Engineer: The site on ATP synthase subunit delta from Gammaproteobacteria is a hydrophobic patch, spread over strands and helices and bordered by mostly positive charges. A binder has to cover the greasy middle while accommodating that polar rim.

The target sequence is: MSNLTNIARPYAKAAFEYARDNNALSGWQQMLAFAAEVAKDQQMAAFLLSNSTADTQASLFNQVCADQLDQPAQNMIRLMAENQRLLALPEVFVQFTELKDEHEREINVDVIAATELSAAQQEKLAAALSKRLARNVKLNCSVDPNVVGGMLMKAGDMVIDGSIRGKLDRLITTLQS

The starting minibinder, 63 residues long, is: SMTKAQYRQAFDEAQAEYDKNVDLYEAEMKKNGPTKEAQRISDRLEEFGIEMFTNAVREREAN

Structure prediction before any mutation:
Amino acid sequence: MSNLTNIARPYAKAAFEYARDNNALSGWQQMLAFAAEVAKDQQMAAFLLSNSTADTQASLFNQVCADQLDQPAQNMIRLMAENQRLLALPEVFVQFTELKDEHEREINVDVIAATELSAAQQEKLAAALSKRLARNVKLNCSVDPNVVGGMLMKAGDMVIDGSIRGKLDRLITTLQS
Amino acid sequence: SMTKAQYRQAFDEAQAEYDKNVDLYEAEMKKNGPTKEAQRISDRLEEFGIEMFTNAVREREAN
């Protein structure tokens, strides 16, 4: 049982990294959900446990999935068949979903201050942000002497100027969808 | 959970408190320097800055 978890990990991670880098996380999640359901079918599972060849398993599996899988996903099916790992697909889907959920829960926050924040200050700030946002916060801290008191905080293209200059200029980053 | 308008109002309230406390901090620093009171005001500024930021994030996501 723990063997399926270990077997699935490299495939889930590889699929996640590919999908993340191609802005295709939702599409890959849907493809893996479909492939996992095919792999759980009793007749398919029995066939995958038979003495059939890797090429036969990959061809049948991809044929059953029809046009639900794109070419990169079909290539992953072939690779998994070569290593006799197609029965791990339900666990690959679970682990991919966990990676996707964690990635979407994580928020990168750029903090720009006039002086370097200590490790303790960074930890306290990250904890405060995480608590209020109910998300994992990854801080990227930098120094800009032009920030006069306080700090700028950025998430993507959103900027909140919590510096003394910000009060004077009343800079409010408009949220963009 | 709150609506976009509620998050925007919470942001505006935090910004107003932030702006008031900037004035208090500057006055304390000019008059008395880096006192314990200046540190307390600085801690409040940090808290209101965090409130501004988190309400802005939540407003953007409340769609």

How do they meet?

Analyst: All structures and changes in binding here come from computation, not measurement. Binder helix 2 lies across the patch, around target L129, M153 and I160, while helix 1 runs past target G162, I164 and K167. Every residue we discuss numbered above 100 is the target's, and the rest are the binder's.

Engineer: What does Y18H+R58L do?

Analyst: Predicted affinity is higher, making this the best design so far. On helix 1, Y18 hydrogen-bonds to the backbone of G162 and S163, whereas histidine reaches only G162. On helix 2, leucine gives up the backbone hydrogen bonds of R58 to R132 and L133 but still rests against L133. Contacts also thin out elsewhere, so they don't explain the gain.

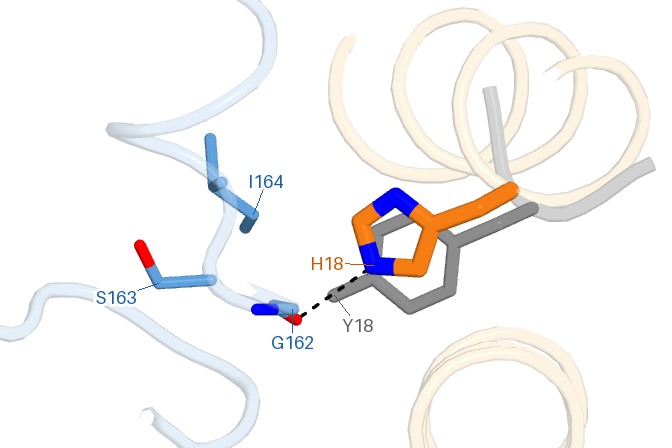
Y18H beside target G162, S163 and I164, with the old side chain gray, the new one orange and target residues blue. In every panel, a dashed line is a polar contact in that particular model; the discussion ignores those that don't recur across predictions.

Engineer: And adding E26L+E46D to that?

Analyst: A predicted gain, so both mutations carry forward. Position 26 on helix 1 only grazes I164 with either side chain, and position 46 on helix 2 stays against M151. Removing one acid and shortening another may suit these nonpolar neighbours, but neither mutation can be credited alone.

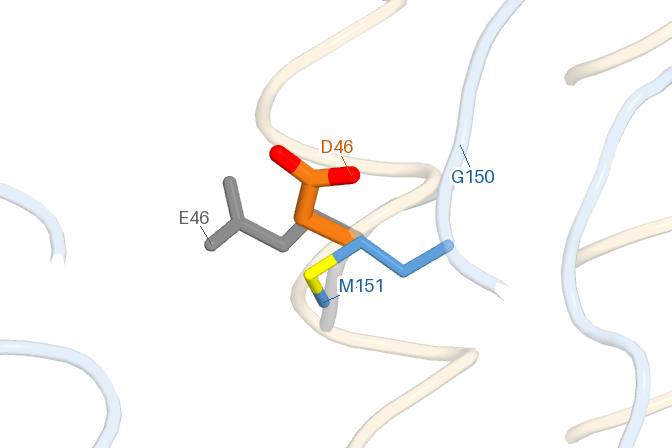
E46D beside target G150 and M151.

Engineer: How does F53T compare?

Analyst: It is expected to reduce affinity, so F53 stays. From helix 2, the ring reaches into the middle of the patch, touching V109, L129, M153, K154, A155 and I160. Threonine keeps only L129, M153 and I160, and binder F11 and A56 lose contacts too. It is probably too small to fill the space.

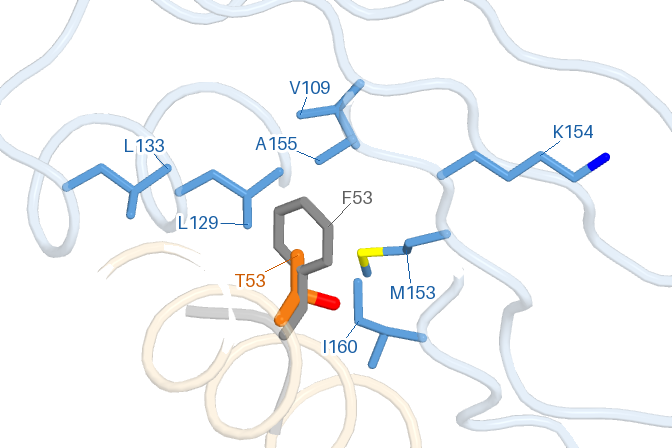
F53T among target V109, L129, M153, A155 and I160.

Engineer: What about F53H?

Analyst: The predicted loss is large. The variant cannot be placed reliably on the target, so its contacts are unknown. Histidine keeps a ring, but its polar nitrogens are probably costly to bury among the hydrophobic side chains that surround phenylalanine.

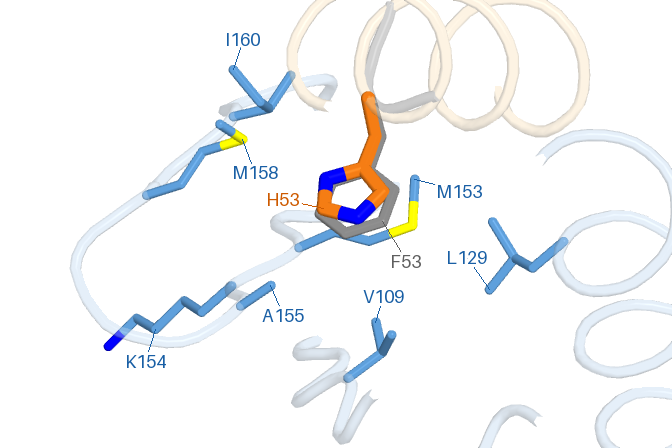
F53H laid onto the earlier design's pose, among target V109, L129, M153 and I160.

Engineer: What happens with M52N?

Analyst: It is predicted to be deleterious. M52 on helix 2 lies against I160, which the shorter, polar asparagine hardly reaches. Binder E51 also loses its salt bridge to R132, though L26 settles against I164. Poorer hydrophobic cover for I160 is a plausible cause.

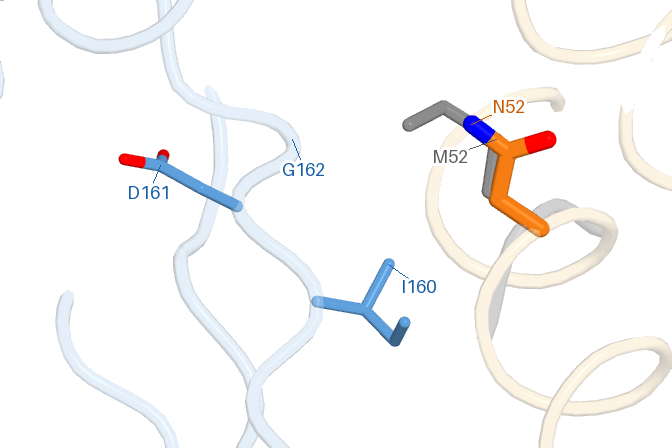
M52N near target I160, D161 and G162.

Engineer: How does D46L+E61D fare?

Analyst: It is inferior by the score to the best design so far. Leucine touches M151 as aspartate does, and D61, near the end of helix 2, preserves the salt bridge from E61 to R135. With the same partners throughout, the contacts leave this loss unexplained.

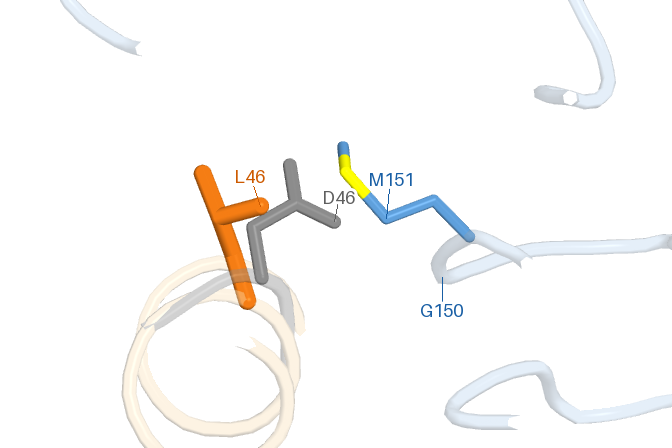
D46L next to target G150 and M151.

Engineer: On helix 1, what is the effect of D19A+V22M?

Analyst: Predicted affinity is lower. D19 forms a salt bridge with R170 and both packing and a backbone hydrogen bond with K167, all of which vanish with alanine. M22 meets I164 and K167 as valine does, while binder L45 leaves I164 and L26 picks up K167. Either the missing acid or the longer side chain could be responsible.

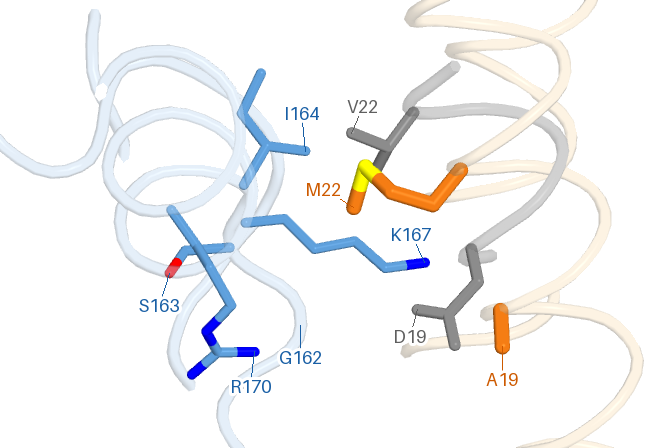
D19A+V22M facing target I164, K167 and R170.

Engineer: And Y25M+R60F?

Analyst: That pair is expected to reduce affinity sharply. Methionine takes over the contact of Y25, on helix 1, with I164. Phenylalanine, late in helix 2, stays on M158 but cannot replace the salt bridge from R60 to D157. A56 also comes off M158, and D19 loses its backbone hydrogen bond to K167. The cost cannot be assigned to either mutation.

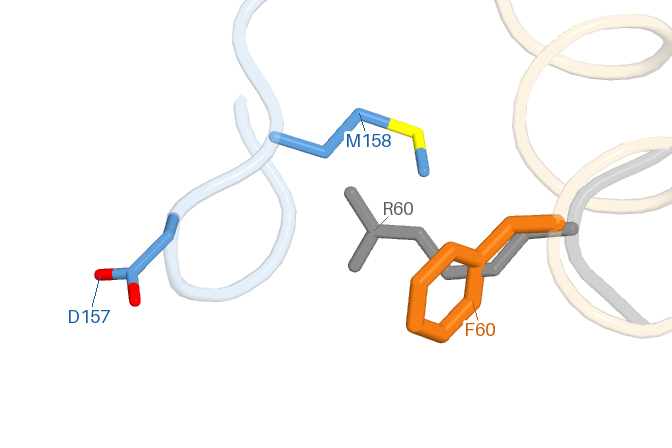
R60F beside target D157 and M158.

Engineer: What comes of L45I?

Analyst: It is predicted to be beneficial and joins the best design so far. Both isomers touch I164 from helix 2, but isoleucine branches closer to the backbone. Binder I50 now reaches M151, while the backbone hydrogen bond between D19 and K167 disappears. The new shape may seat the helix a little differently on the patch.

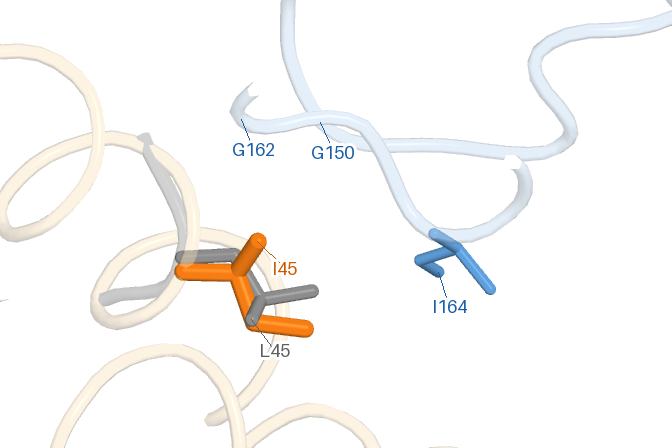
L45I near target G150, G162 and I164.

Engineer: Where does T54M+A56V stand against that?

Analyst: Predicted affinity is far lower, so neither mutation is kept. On helix 2, T54 lies against R132 and L133, and methionine trades L133 for L129. Valine touches M158 and I160 just as A56 does. Both mutations add bulk close to F53 and may crowd a snug part of the interface, though their effects cannot be separated.

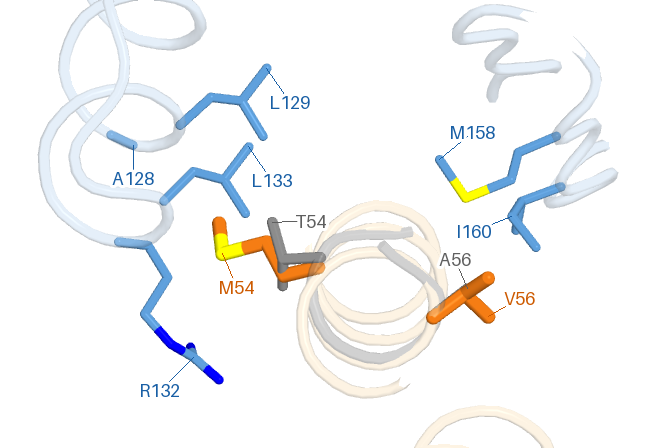
T54M+A56V facing target L129, R132, L133, M158 and I160.

Engineer: How about D23Q+I50A?

Analyst: Predicted affinity is about the same, and the pair is not kept. Glutamine drops the salt bridge from D23 on helix 1 to K167, but D19 forms one instead, which may compensate. I50 on helix 2 rests against L125 and M151, whereas alanine only skims L125, L129 and M153, and F53 loses L129. The contacts don't show why that lost packing is tolerated.

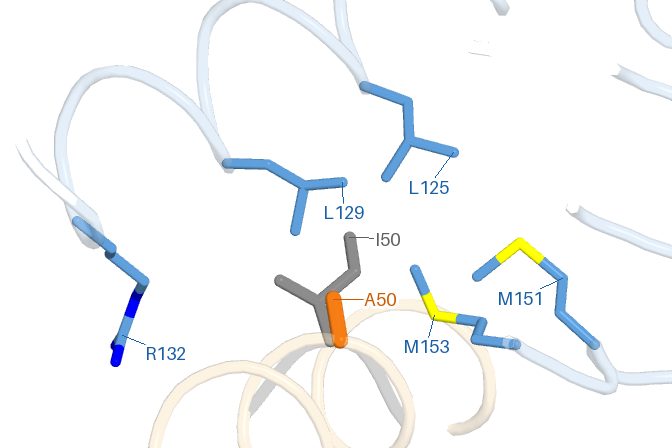
I50A near target L125, L129, M151 and M153.

Engineer: What does R60W+E61D give?

Analyst: A predicted loss. Tryptophan keeps the contact with M158 but forfeits the salt bridge to D157, while D61 still pairs with R135. Binder A56 and V57 both come away from M158. A56 does the same in the variant containing R60F, so a bulky ring here may disturb its neighbours, although the shorter acid could also contribute.

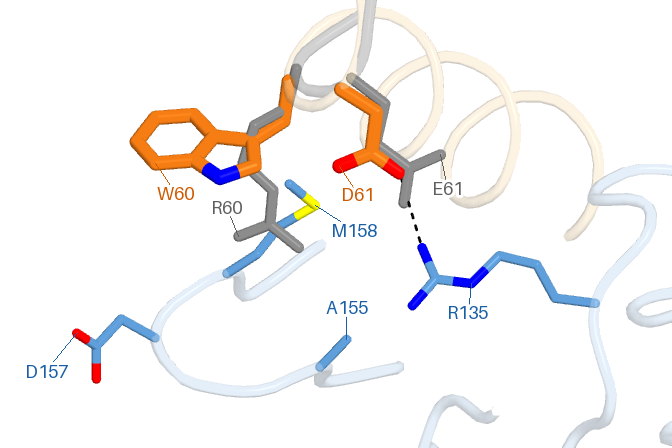
R60W+E61D beside target R135, D157 and M158.

Engineer: Back on helix 1, what about Q15E?

Analyst: It is predicted to be neutral, and Q15 stays. Glutamine only brushes R170, and glutamate makes no lasting contact with the target, though E51 on helix 2 now leans on R132. An acid near an arginine does not guarantee a salt bridge, and this position is probably too peripheral to matter much.

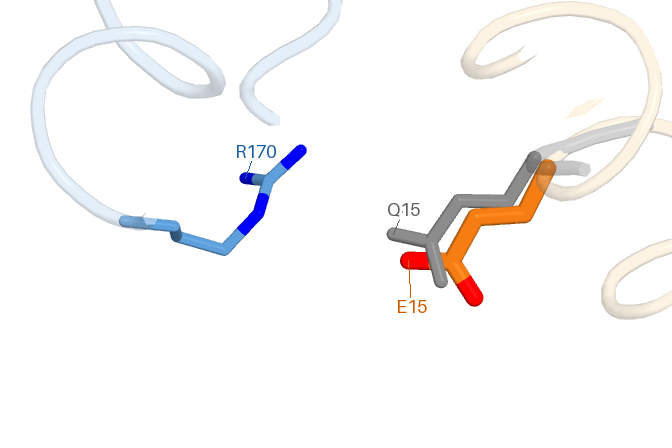
Q15E near target R170.

Engineer: And H18A+R60E?

Analyst: That variant is far inferior by the score, and its placement is too uncertain to read contacts from. Alanine removes the side chain that rests on G162 and hydrogen-bonds to its backbone. Glutamate reverses the charge that pairs with D157, which could turn attraction into repulsion. Either or both may account for the drop.

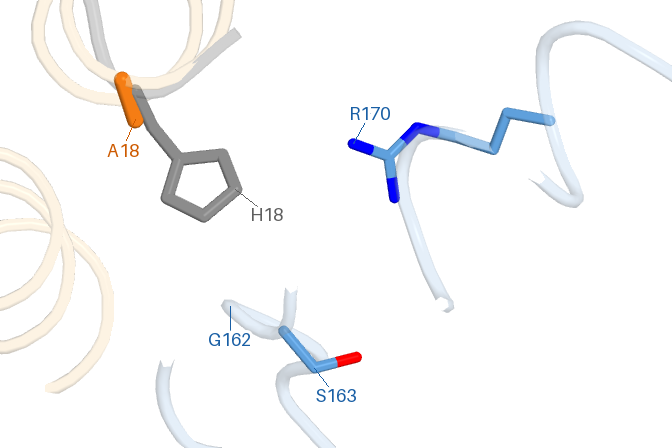
H18A laid onto the earlier design's pose, near target G162, S163 and R170.

Engineer: How does A56G+R60Q compare?

Analyst: Predicted affinity is essentially unchanged, so the best design so far stands. Glycine loses I160, glutamine loses the salt bridge to D157, and both merely graze M158, while E51 gains contact with R132. This suggests that the salt bridge is dispensable. The losses in the other variants at position 60 more likely reflect bulk, negative charge or the accompanying mutations.

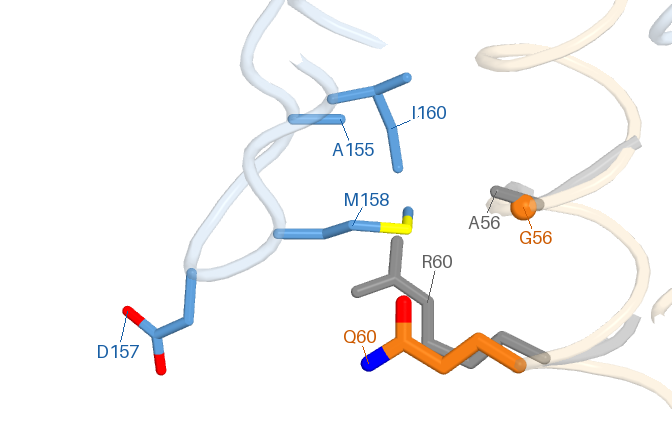
A56G+R60Q facing target D157, M158 and I160.

Engineer: What is the effect of L58Q?

Analyst: It is level by the score, and leucine is retained. Glutamine rests on L133 as leucine does and adds a hydrogen bond to the backbone of R132, which E51 also comes to touch. The new bond may only repay the cost of stripping water from the amide.

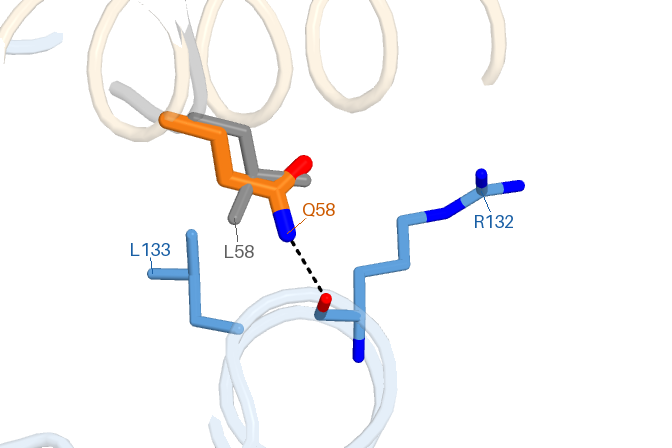
L58Q beside target R132 and L133.

Engineer: What happens with I50Q+A56I?

Analyst: It is predicted to be strongly deleterious, with no trustworthy model of the complex. Glutamine brings a polar group to where I50 meets L125 and M151, and isoleucine adds bulk where A56 fits against M158 and I160. Both variants that enlarge position 56 fare badly while the one with glycine holds level, which hints at limited room, but none changes that position alone.

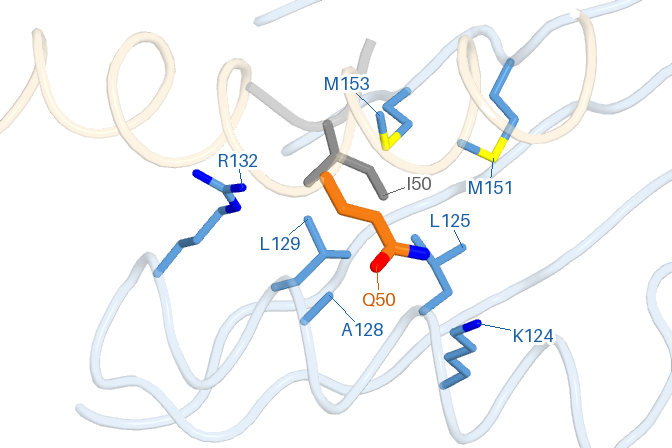
I50Q laid onto the earlier design's pose, near target L125, L129, M151 and M153.

Engineer: And F11Y+D46A?

Analyst: It is expected to reduce affinity. Tyrosine on helix 1 touches I160 as phenylalanine does, while alanine at 46 nearly loses M151. A hydroxyl beside a hydrophobic residue may be unfavorable, or the aspartate may matter, since the variant containing D46L also ranks lower.

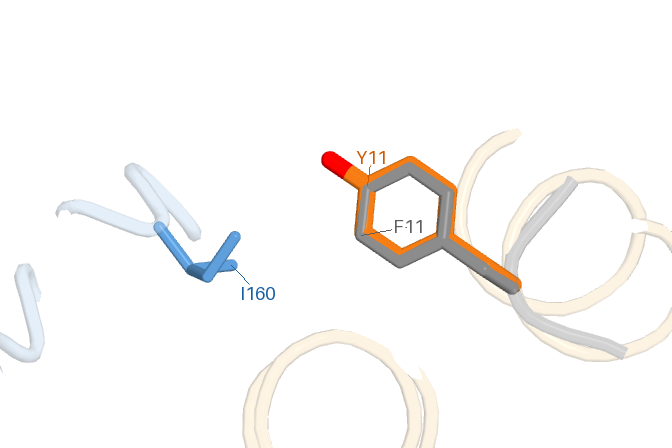
F11Y next to target I160.

Engineer: Which design comes out best overall?

Analyst: The one carrying Y18H+E26L+L45I+E46D+R58L. Its predicted affinity is far higher than that of the start, and its interface is modelled with confidence.

Its sequence is: SMTKAQYRQAFDEAQAEHDKNVDLYLAEMKKNGPTKEAQRISDRIDEFGIEMFTNAVLEREAN

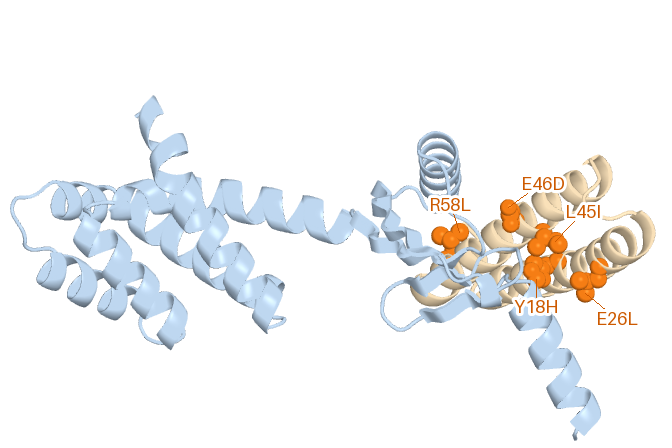
The whole final complex, with the target pale blue, the binder pale orange and the side chains that differ from the start as orange spheres.

Engineer: So what does this target want from a binder?

Analyst: The predictions favor a hydrophobic centre on helix 2, with phenylalanine at 53 filling the patch, methionine at 52 covering I160, and isoleucine over leucine at 45 against I164. Single mutations support each of these. Paired mutations suggest, less firmly, compact side chains at 54 and 56, and keeping F11, H18, V22 and Y25 along helix 1.

At the rim, the favored design has D19 facing R170, D46 beside M151 and E61 paired with R135, while glutamine appears tolerable at 23, 58 and 60. The predictions argue against small or polar replacements at 52 and 53 and, more tentatively, against extra bulk at 54 or 56, a polar residue at 50, and an aromatic ring or an acid at 60.